User: The target is a bacterial GIY-YIG nuclease family protein.

Target sequence: MRIEGPEVYELAFTPTEFTVLCARGTNRFSGLATNDLPKLYIASIGKKPVYVGLTKQSIRNRLRLGWNAAGEGGYHGYAWRHGNDKATLSVWCHMDAVDRNERDIETVEAEVVFLIRSDGQWPAFQTEIHFHPSTDVHRKVAADIMKHYQL

Starting minibinder: SEEERRRRELRRIIRKFLREVFGGNPGPGEYVLRLKEALKERAKRKPELLLIVEVVEEVYREEMRRRRQ

Advisor: All structures and binding outcomes here are computed, not measured.

User: What happens with the binder mutations Arg34 to Trp, Ala38 to Met and Leu39 to Glu?

Advisor: This variant is a poorer predicted binder, so the start remains the working design. In the binder's second helix, Arg34 originally forms a salt bridge with target Glu111, Ala38 grazes target Phe114 and Ser118, and Leu39 rests against that serine. The variant cannot be placed reliably, leaving its contacts unknown and no single mutation to blame.

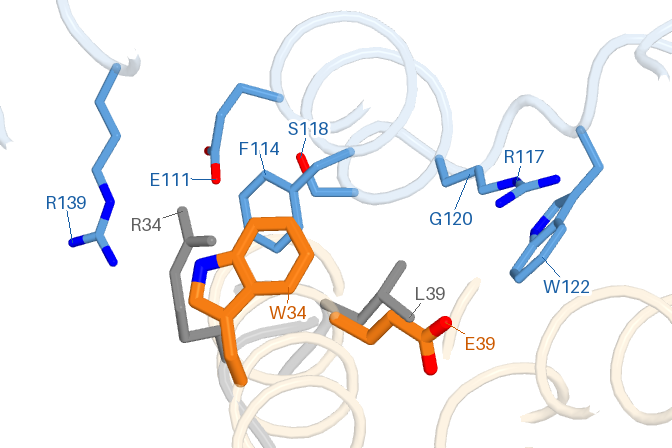
Arg34 to Trp and Leu39 to Glu are overlaid on the earlier pose near target Glu111, Phe114 and Ser118, with old side chains gray, new ones orange and target residues blue. In every panel, a dashed line is a polar contact in that particular model; some don't hold up in repeat predictions, and the text doesn't count them.

User: What about Phe17 to Asn with Arg19 to Ile?

Advisor: Predicted affinity rises sharply, and both mutations enter the working design. In the first helix, Phe17 lay against target Arg117, Trp122 and Phe131. Asn17 still touches Arg117 and Trp122 and adds a hydrogen bond to the arginine. Binder Leu18 and Val56 now reach target Trp122, and binder Glu20 meets target Ile129. Position 19 has no lasting contact either way, so the small, polar asparagine is the likelier contributor, though it is not tested alone.

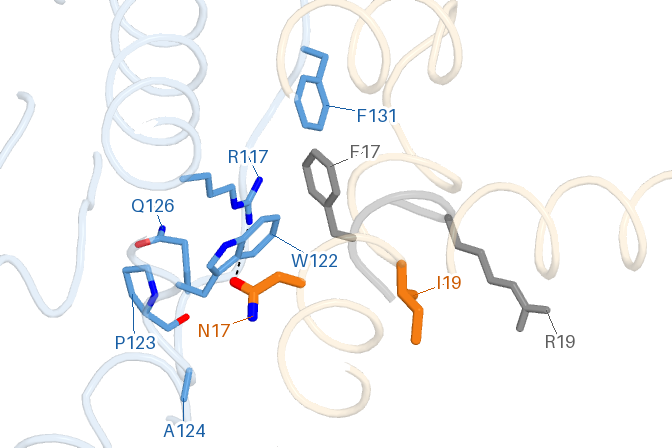
Phe17 to Asn and Arg19 to Ile are shown with target Arg117, Trp122 and Phe131.

User: How does Ile52 to His fare?

Advisor: It brings a large predicted gain and is kept. Both side chains touch target Gly120 from the third helix, but histidine also hydrogen-bonds to target Trp122, which isoleucine's hydrocarbon side chain cannot do. That bond plausibly explains the gain, even though binder Leu18 loses contact with the same tryptophan.

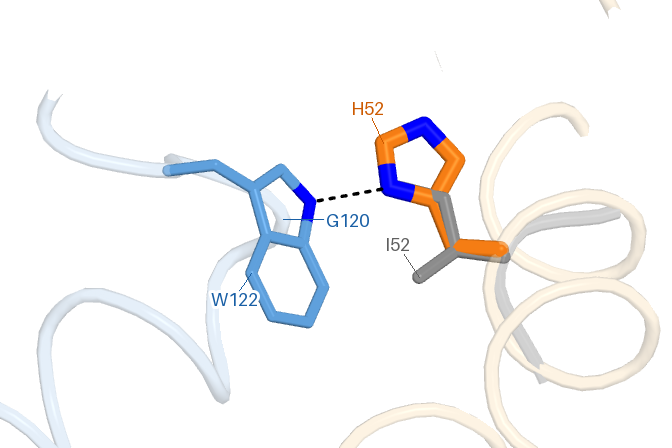
Ile52 to His is shown beside target Gly120 and Trp122.

User: And Ile14 to Phe with Lys46 to Phe?

Advisor: The pair is predicted to bind far worse and is dropped. Binder Ile14 normally sits against target Trp122, while Lys46, in a binder loop, forms a salt bridge with target Asp119. Phenylalanine may crowd the first site and cannot supply the charge at the second, but there is no dependable model of the complex to check this against.

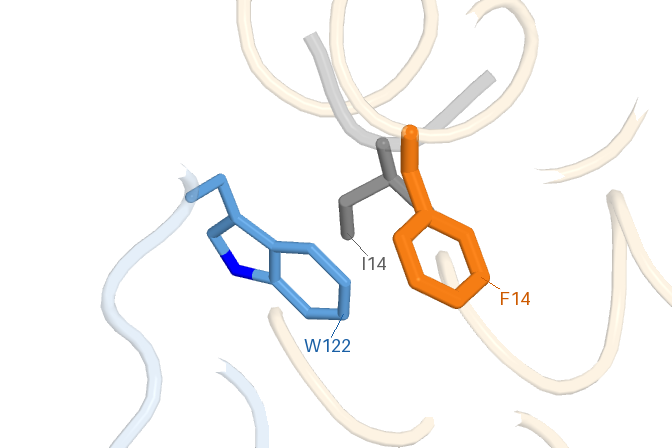
Ile14 to Phe is overlaid on the earlier pose beside target Trp122.

User: What does Leu35 to Gly do?

Advisor: It is expected to reduce affinity greatly, so leucine stays. From the second helix, Leu35 nestles among target Phe114, Arg117, Ser118 and Trp122. How the variant would sit is uncertain, but glycine removes that nonpolar side chain and may also loosen the helix.

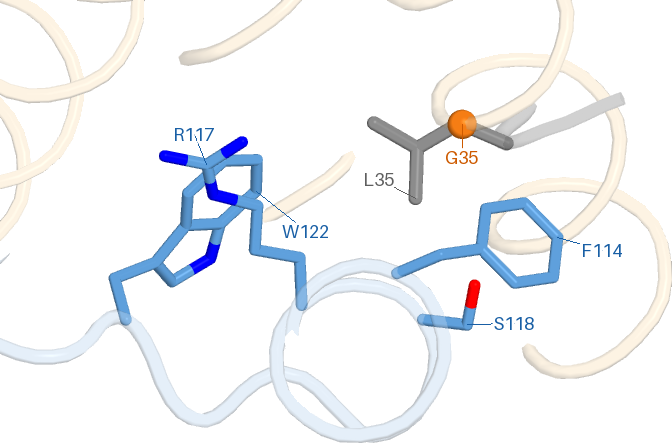
Leu35 to Gly is shown among target Phe114, Arg117, Ser118 and Trp122.

User: What about Arg42 to His?

Advisor: Predicted binding is about the same, and the working design keeps Arg42. This second-helix arginine forms a salt bridge with target Asp119. Histidine instead touches target Ser118 and Asp119, hydrogen-bonding to the serine's backbone and to the aspartate. One polar arrangement seems to compensate for the other.

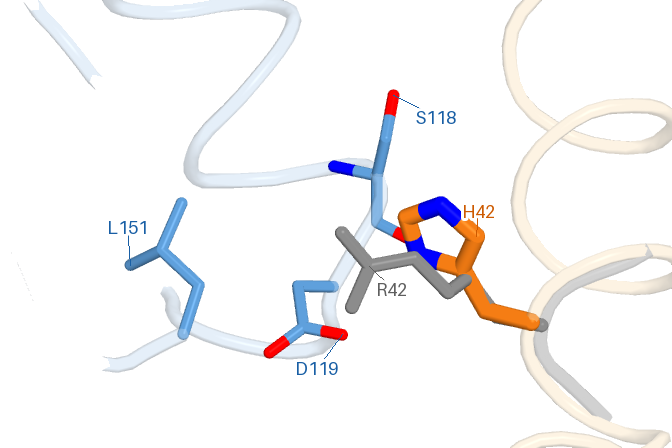
Arg42 to His appears with target Ser118 and Asp119.

User: How do Gly23 to Asp, Gly24 to Arg and Gly27 to Asn do together?

Advisor: They make a better predicted binder, and all three are carried forward. At the end of the first helix, Gly24 only brushed target Phe131. Arg24 lies against that ring and hydrogen-bonds to target His130 and the backbone of Ile129. Binder Leu18 also regains target Trp122. Positions 23 and 27 make no persistent contact before or after, so arginine's reach is a plausible explanation, though its effect is not isolated.

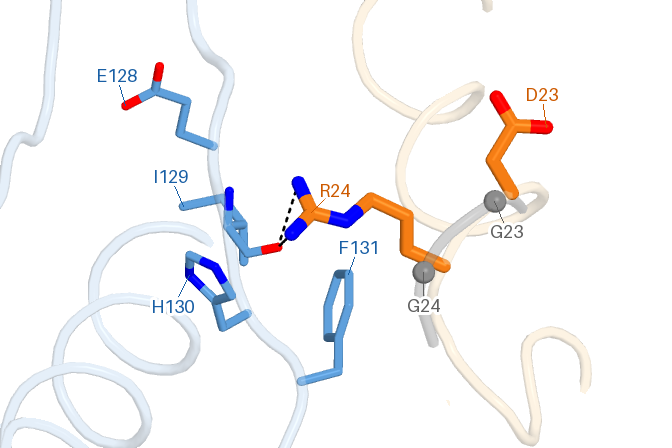
Gly24 to Arg and Gly23 to Asp are shown with target Ile129, His130 and Phe131.

User: And Asn25 to Ile?

Advisor: Predicted affinity holds about level, so Asn25 stays. Either residue in this binder loop leans on target Phe131, suggesting that the contact accepts polar and nonpolar side chains. Binder Arg24 loses its hydrogen bond to target His130 without an evident net cost.

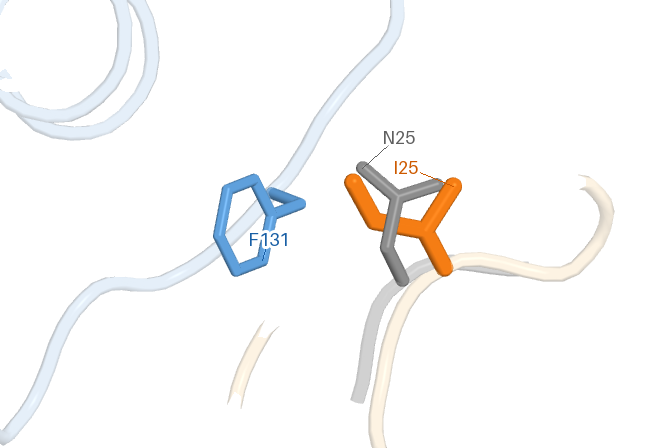
Asn25 to Ile is shown beside target Phe131.

User: What comes of Leu18 to Phe, Arg34 to Phe and Lys46 to Asn?

Advisor: The result is a large predicted loss, and none is kept. In the working design, Leu18 touches target Trp122, while Arg34 and Lys46 pair with target Glu111 and Asp119, respectively. Removing both positive charges could be costly, as could the bulkier ring at position 18. With no trustworthy placement for the variant, these remain possibilities.

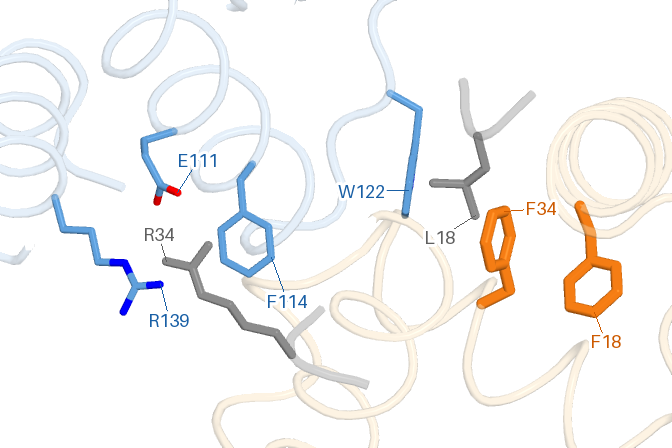
Arg34 to Phe and Leu18 to Phe are overlaid on the earlier pose near target Glu111, Phe114 and Trp122.

User: What about Val21 to Ala?

Advisor: There is little predicted change, and Val21 is retained. Alanine still reaches target Phe131 from the first helix. Nearby contacts shift: binder Glu20, for example, trades a hydrogen bond to the target's Ile129 backbone for one to Thr127, and binder Lys16 loses its bond to target Ala124. Valine's extra bulk appears dispensable.

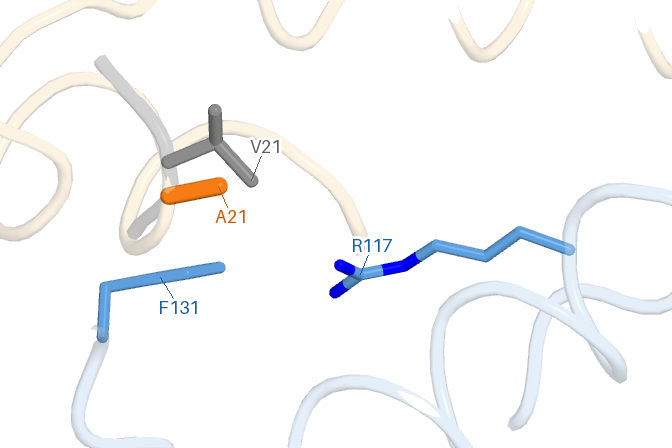
Val21 to Ala appears with target Arg117 and Phe131.

User: And Asn17 to Glu with Val21 to Ile?

Advisor: Predicted affinity falls, so the working design stands. Its Asn17 hydrogen-bonds to target Arg117 and the backbone of Trp122 and Pro123. Glu17 gains a salt bridge with that arginine but loses the backbone bonds, while Ile21 touches target Phe131 as valine did. Asparagine's amide can both donate and accept hydrogen bonds, which may suit this site better than a carboxylate, although the accompanying mutation could also matter.

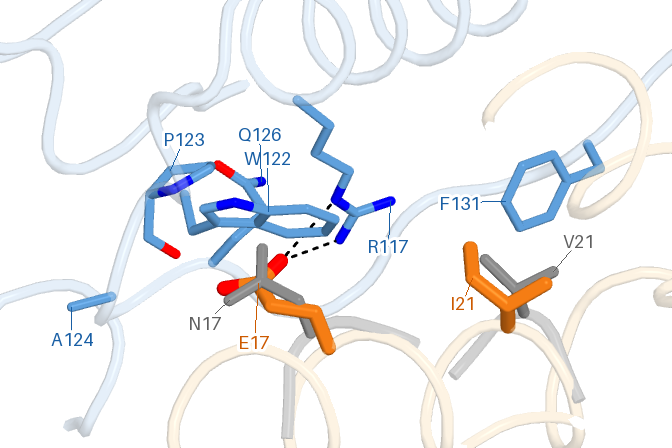
Asn17 to Glu and Val21 to Ile are shown with target Arg117, Trp122, Pro123 and Phe131.

User: How does Leu18 to Lys with Arg42 to Val fare?

Advisor: This variant is a much poorer predicted binder and is set aside. Its bound arrangement is unresolved. Lysine puts a charge where leucine met target Trp122, and valine cannot reproduce arginine's salt bridge with target Asp119. Either change could contribute.

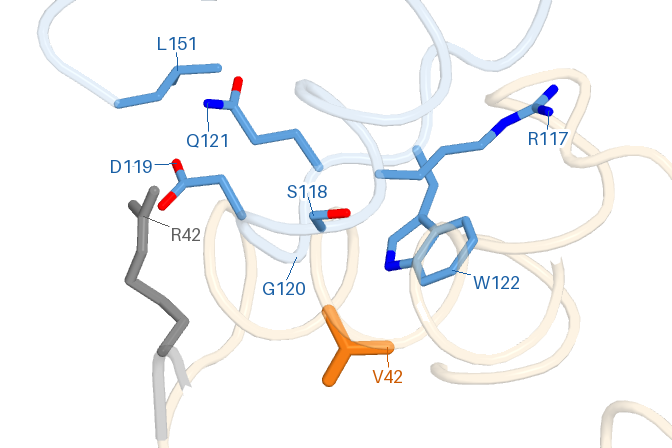
Arg42 to Val is overlaid on the earlier pose near target Ser118 and Asp119.

User: What does Leu35 to Ser do?

Advisor: It is predicted to bind worse and is not adopted. Where leucine fits against target Phe114, Arg117, Ser118 and Trp122, serine only skims the two aromatic residues. Binder Arg24 also loses its bond to target His130. A small polar group probably leaves this site underfilled.

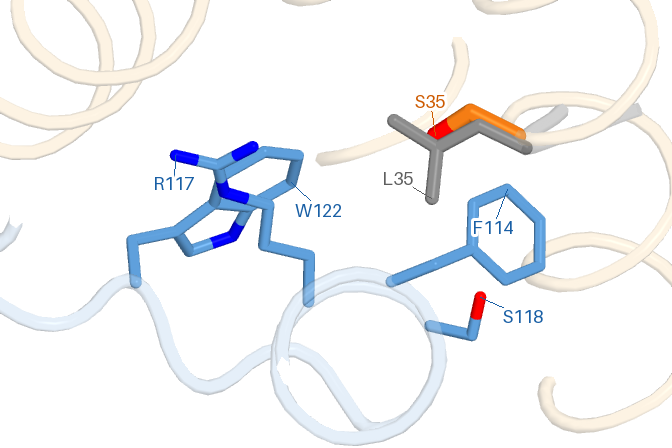
Leu35 to Ser is shown among target Phe114, Arg117, Ser118 and Trp122.

User: What about Leu10 to Tyr, Tyr31 to Trp and Leu35 to Glu?

Advisor: Predicted affinity falls steeply, and all three are discarded. In the working design, Leu10 has only a glancing contact with target Trp122, while Tyr31 lies against target Phe114 and Phe131 and hydrogen-bonds to Arg117. The variant enlarges both binder residues and puts a charge at nonpolar position 35. No reliable complex emerges to show what goes amiss.

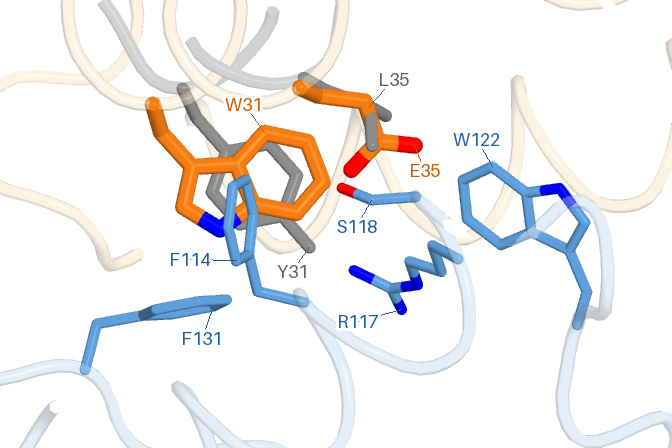
Leu35 to Glu and Tyr31 to Trp appear with target Phe114, Arg117, Trp122 and Phe131.

User: And Leu35 to Glu alone?

Advisor: That is a predicted loss, though a smaller one, and Leu35 remains. Glutamate still touches target Phe114 and Arg117 and adds hydrogen bonds to Ser118, but loses leucine's contact with Trp122. Polar bonds apparently do not replace the nonpolar fit. The comparison also suggests that the mutations at binder positions 10 and 31, singly or jointly, deepen the previous variant's loss.

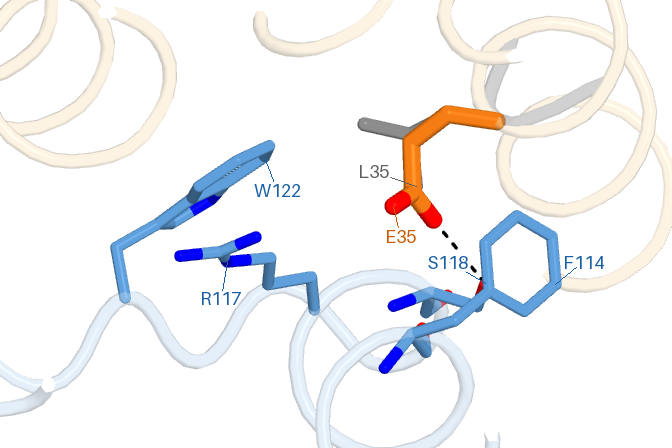
Leu35 to Glu is shown among target Phe114, Arg117, Ser118 and Trp122.

User: What happens with Asn17 to Phe and Glu20 to Trp?

Advisor: Together they are expected to reduce affinity, so neither is kept. Phe17 touches target Arg117 and Trp122 without asparagine's hydrogen bonds. Trp20 reaches target Phe131 and keeps a bond to the Ile129 backbone, but gives up glutamate's contact with Thr127 and its bond to the Glu128 backbone. This fits a preference for asparagine at binder position 17 without isolating it.

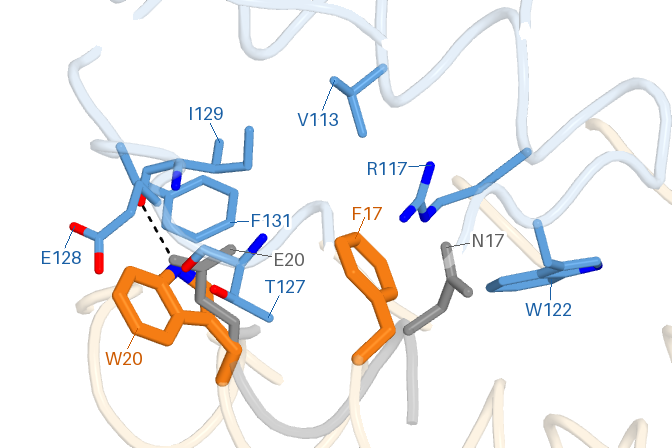
Glu20 to Trp and Asn17 to Phe appear with target Arg117, Trp122, Glu128 and Ile129.

User: How about Lys46 to Arg?

Advisor: Predicted binding is essentially unchanged, and Lys46 stays. Both residues form a salt bridge with target Asp119 and hydrogen-bond to its backbone, so either positive group seems to serve. Binder Leu49 loses its contact with that aspartate.

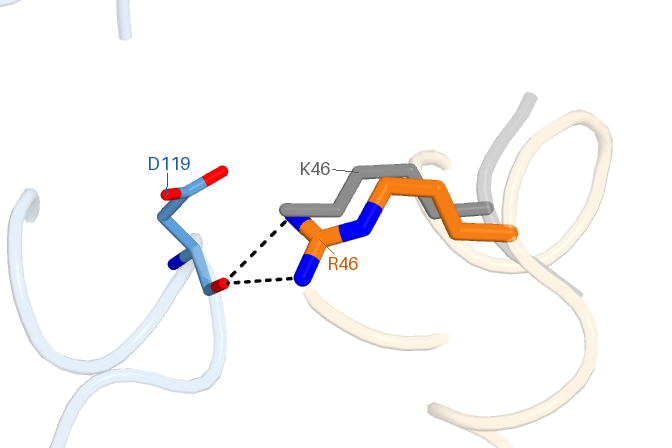
Lys46 to Arg is shown beside target Asp119.

User: What about Asn17 to Met, Val21 to Phe and Leu39 to Asp?

Advisor: The variant is predicted to bind much worse and is left behind. It cannot be positioned with confidence, so any explanation is tentative. Methionine lacks the amide that bonds around target Arg117, phenylalanine may crowd target Phe131, and aspartate puts a charge where leucine rested on target Ser118.

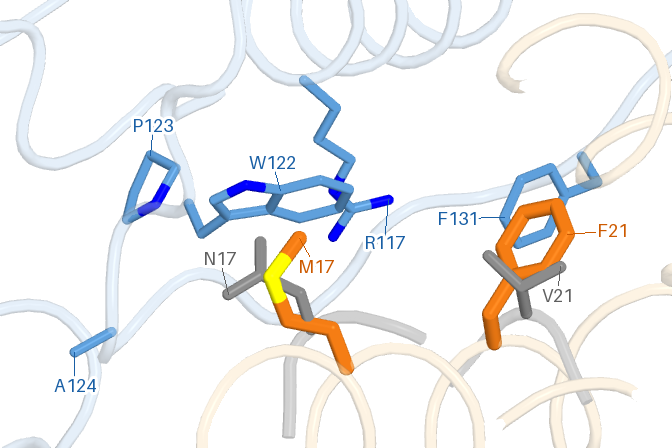
Asn17 to Met and Val21 to Phe are overlaid on the earlier pose near target Arg117, Trp122 and Phe131.

User: And Glu20 to Arg, Pro26 to Leu and Leu35 to Phe?

Advisor: They give a large predicted loss and are not adopted. Arg20 forms a salt bridge with target Glu128 but loses glutamate's packing and backbone bonds along that loop. Leu26 loses proline's faint contact with target Phe131, while Phe35 keeps leucine's partners. Binder Lys16 also loses its hydrogen bond to target Ala124, and binder Asn17 its bond to target Pro123. A disturbed first-helix network may contribute, so the loss cannot be pinned on Phe35.

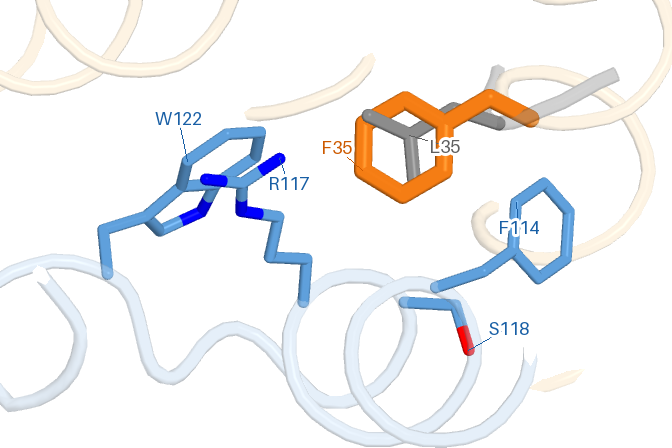
Leu35 to Phe is shown among target Phe114, Arg117, Ser118 and Trp122.

User: Which design comes out best overall?

Advisor: The best combines Phe17 to Asn, Arg19 to Ile, Gly23 to Asp, Gly24 to Arg, Gly27 to Asn and Ile52 to His. It is a far better predicted binder than the start, with a confidently modelled interface.

Its sequence is: SEEERRRRELRRIIRKNLIEVFDRNPNPGEYVLRLKEALKERAKRKPELLLHVEVVEEVYREEMRRRRQ

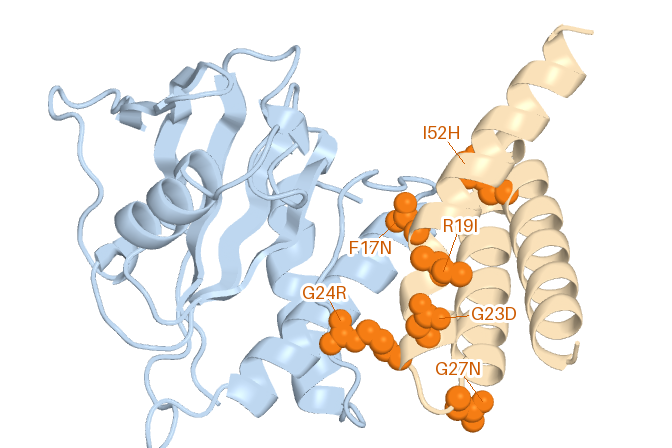
The final complex shows the target in pale blue and the binder in pale orange, with side chains that differ from the start as orange spheres.

User: What does this target want from a binder?

Advisor: The predictions favor a nonpolar center with well-placed polar groups around it. Binder Ile13, Ile14, Leu18, Tyr31, Leu35 and Val56 cover target Phe114, Trp122 and Phe131. The evidence is clearest for Leu35, which outperforms glycine, serine and glutamate.

They also favor histidine at binder position 52, hydrogen-bonding to target Trp122. Grouped mutations support a compact amide at 17, facing target Arg117 and nearby backbone, along with Glu20 and Arg24 bonding to the target loop around Ile129. Target Asp119 is served about equally by arginine or histidine at 42 and by lysine or arginine at 46, while binder Arg34 pairs with target Glu111. Binder position 21 tolerates alanine, and 25 tolerates isoleucine.

The predictions argue against shrinking or charging Leu35. Less directly, they warn against acids at 39, larger aromatic residues at 14, 18, 21 or 31, removing the partners of target Glu111 and Asp119, and trading hydrogen bonds to the target's backbone for a salt bridge.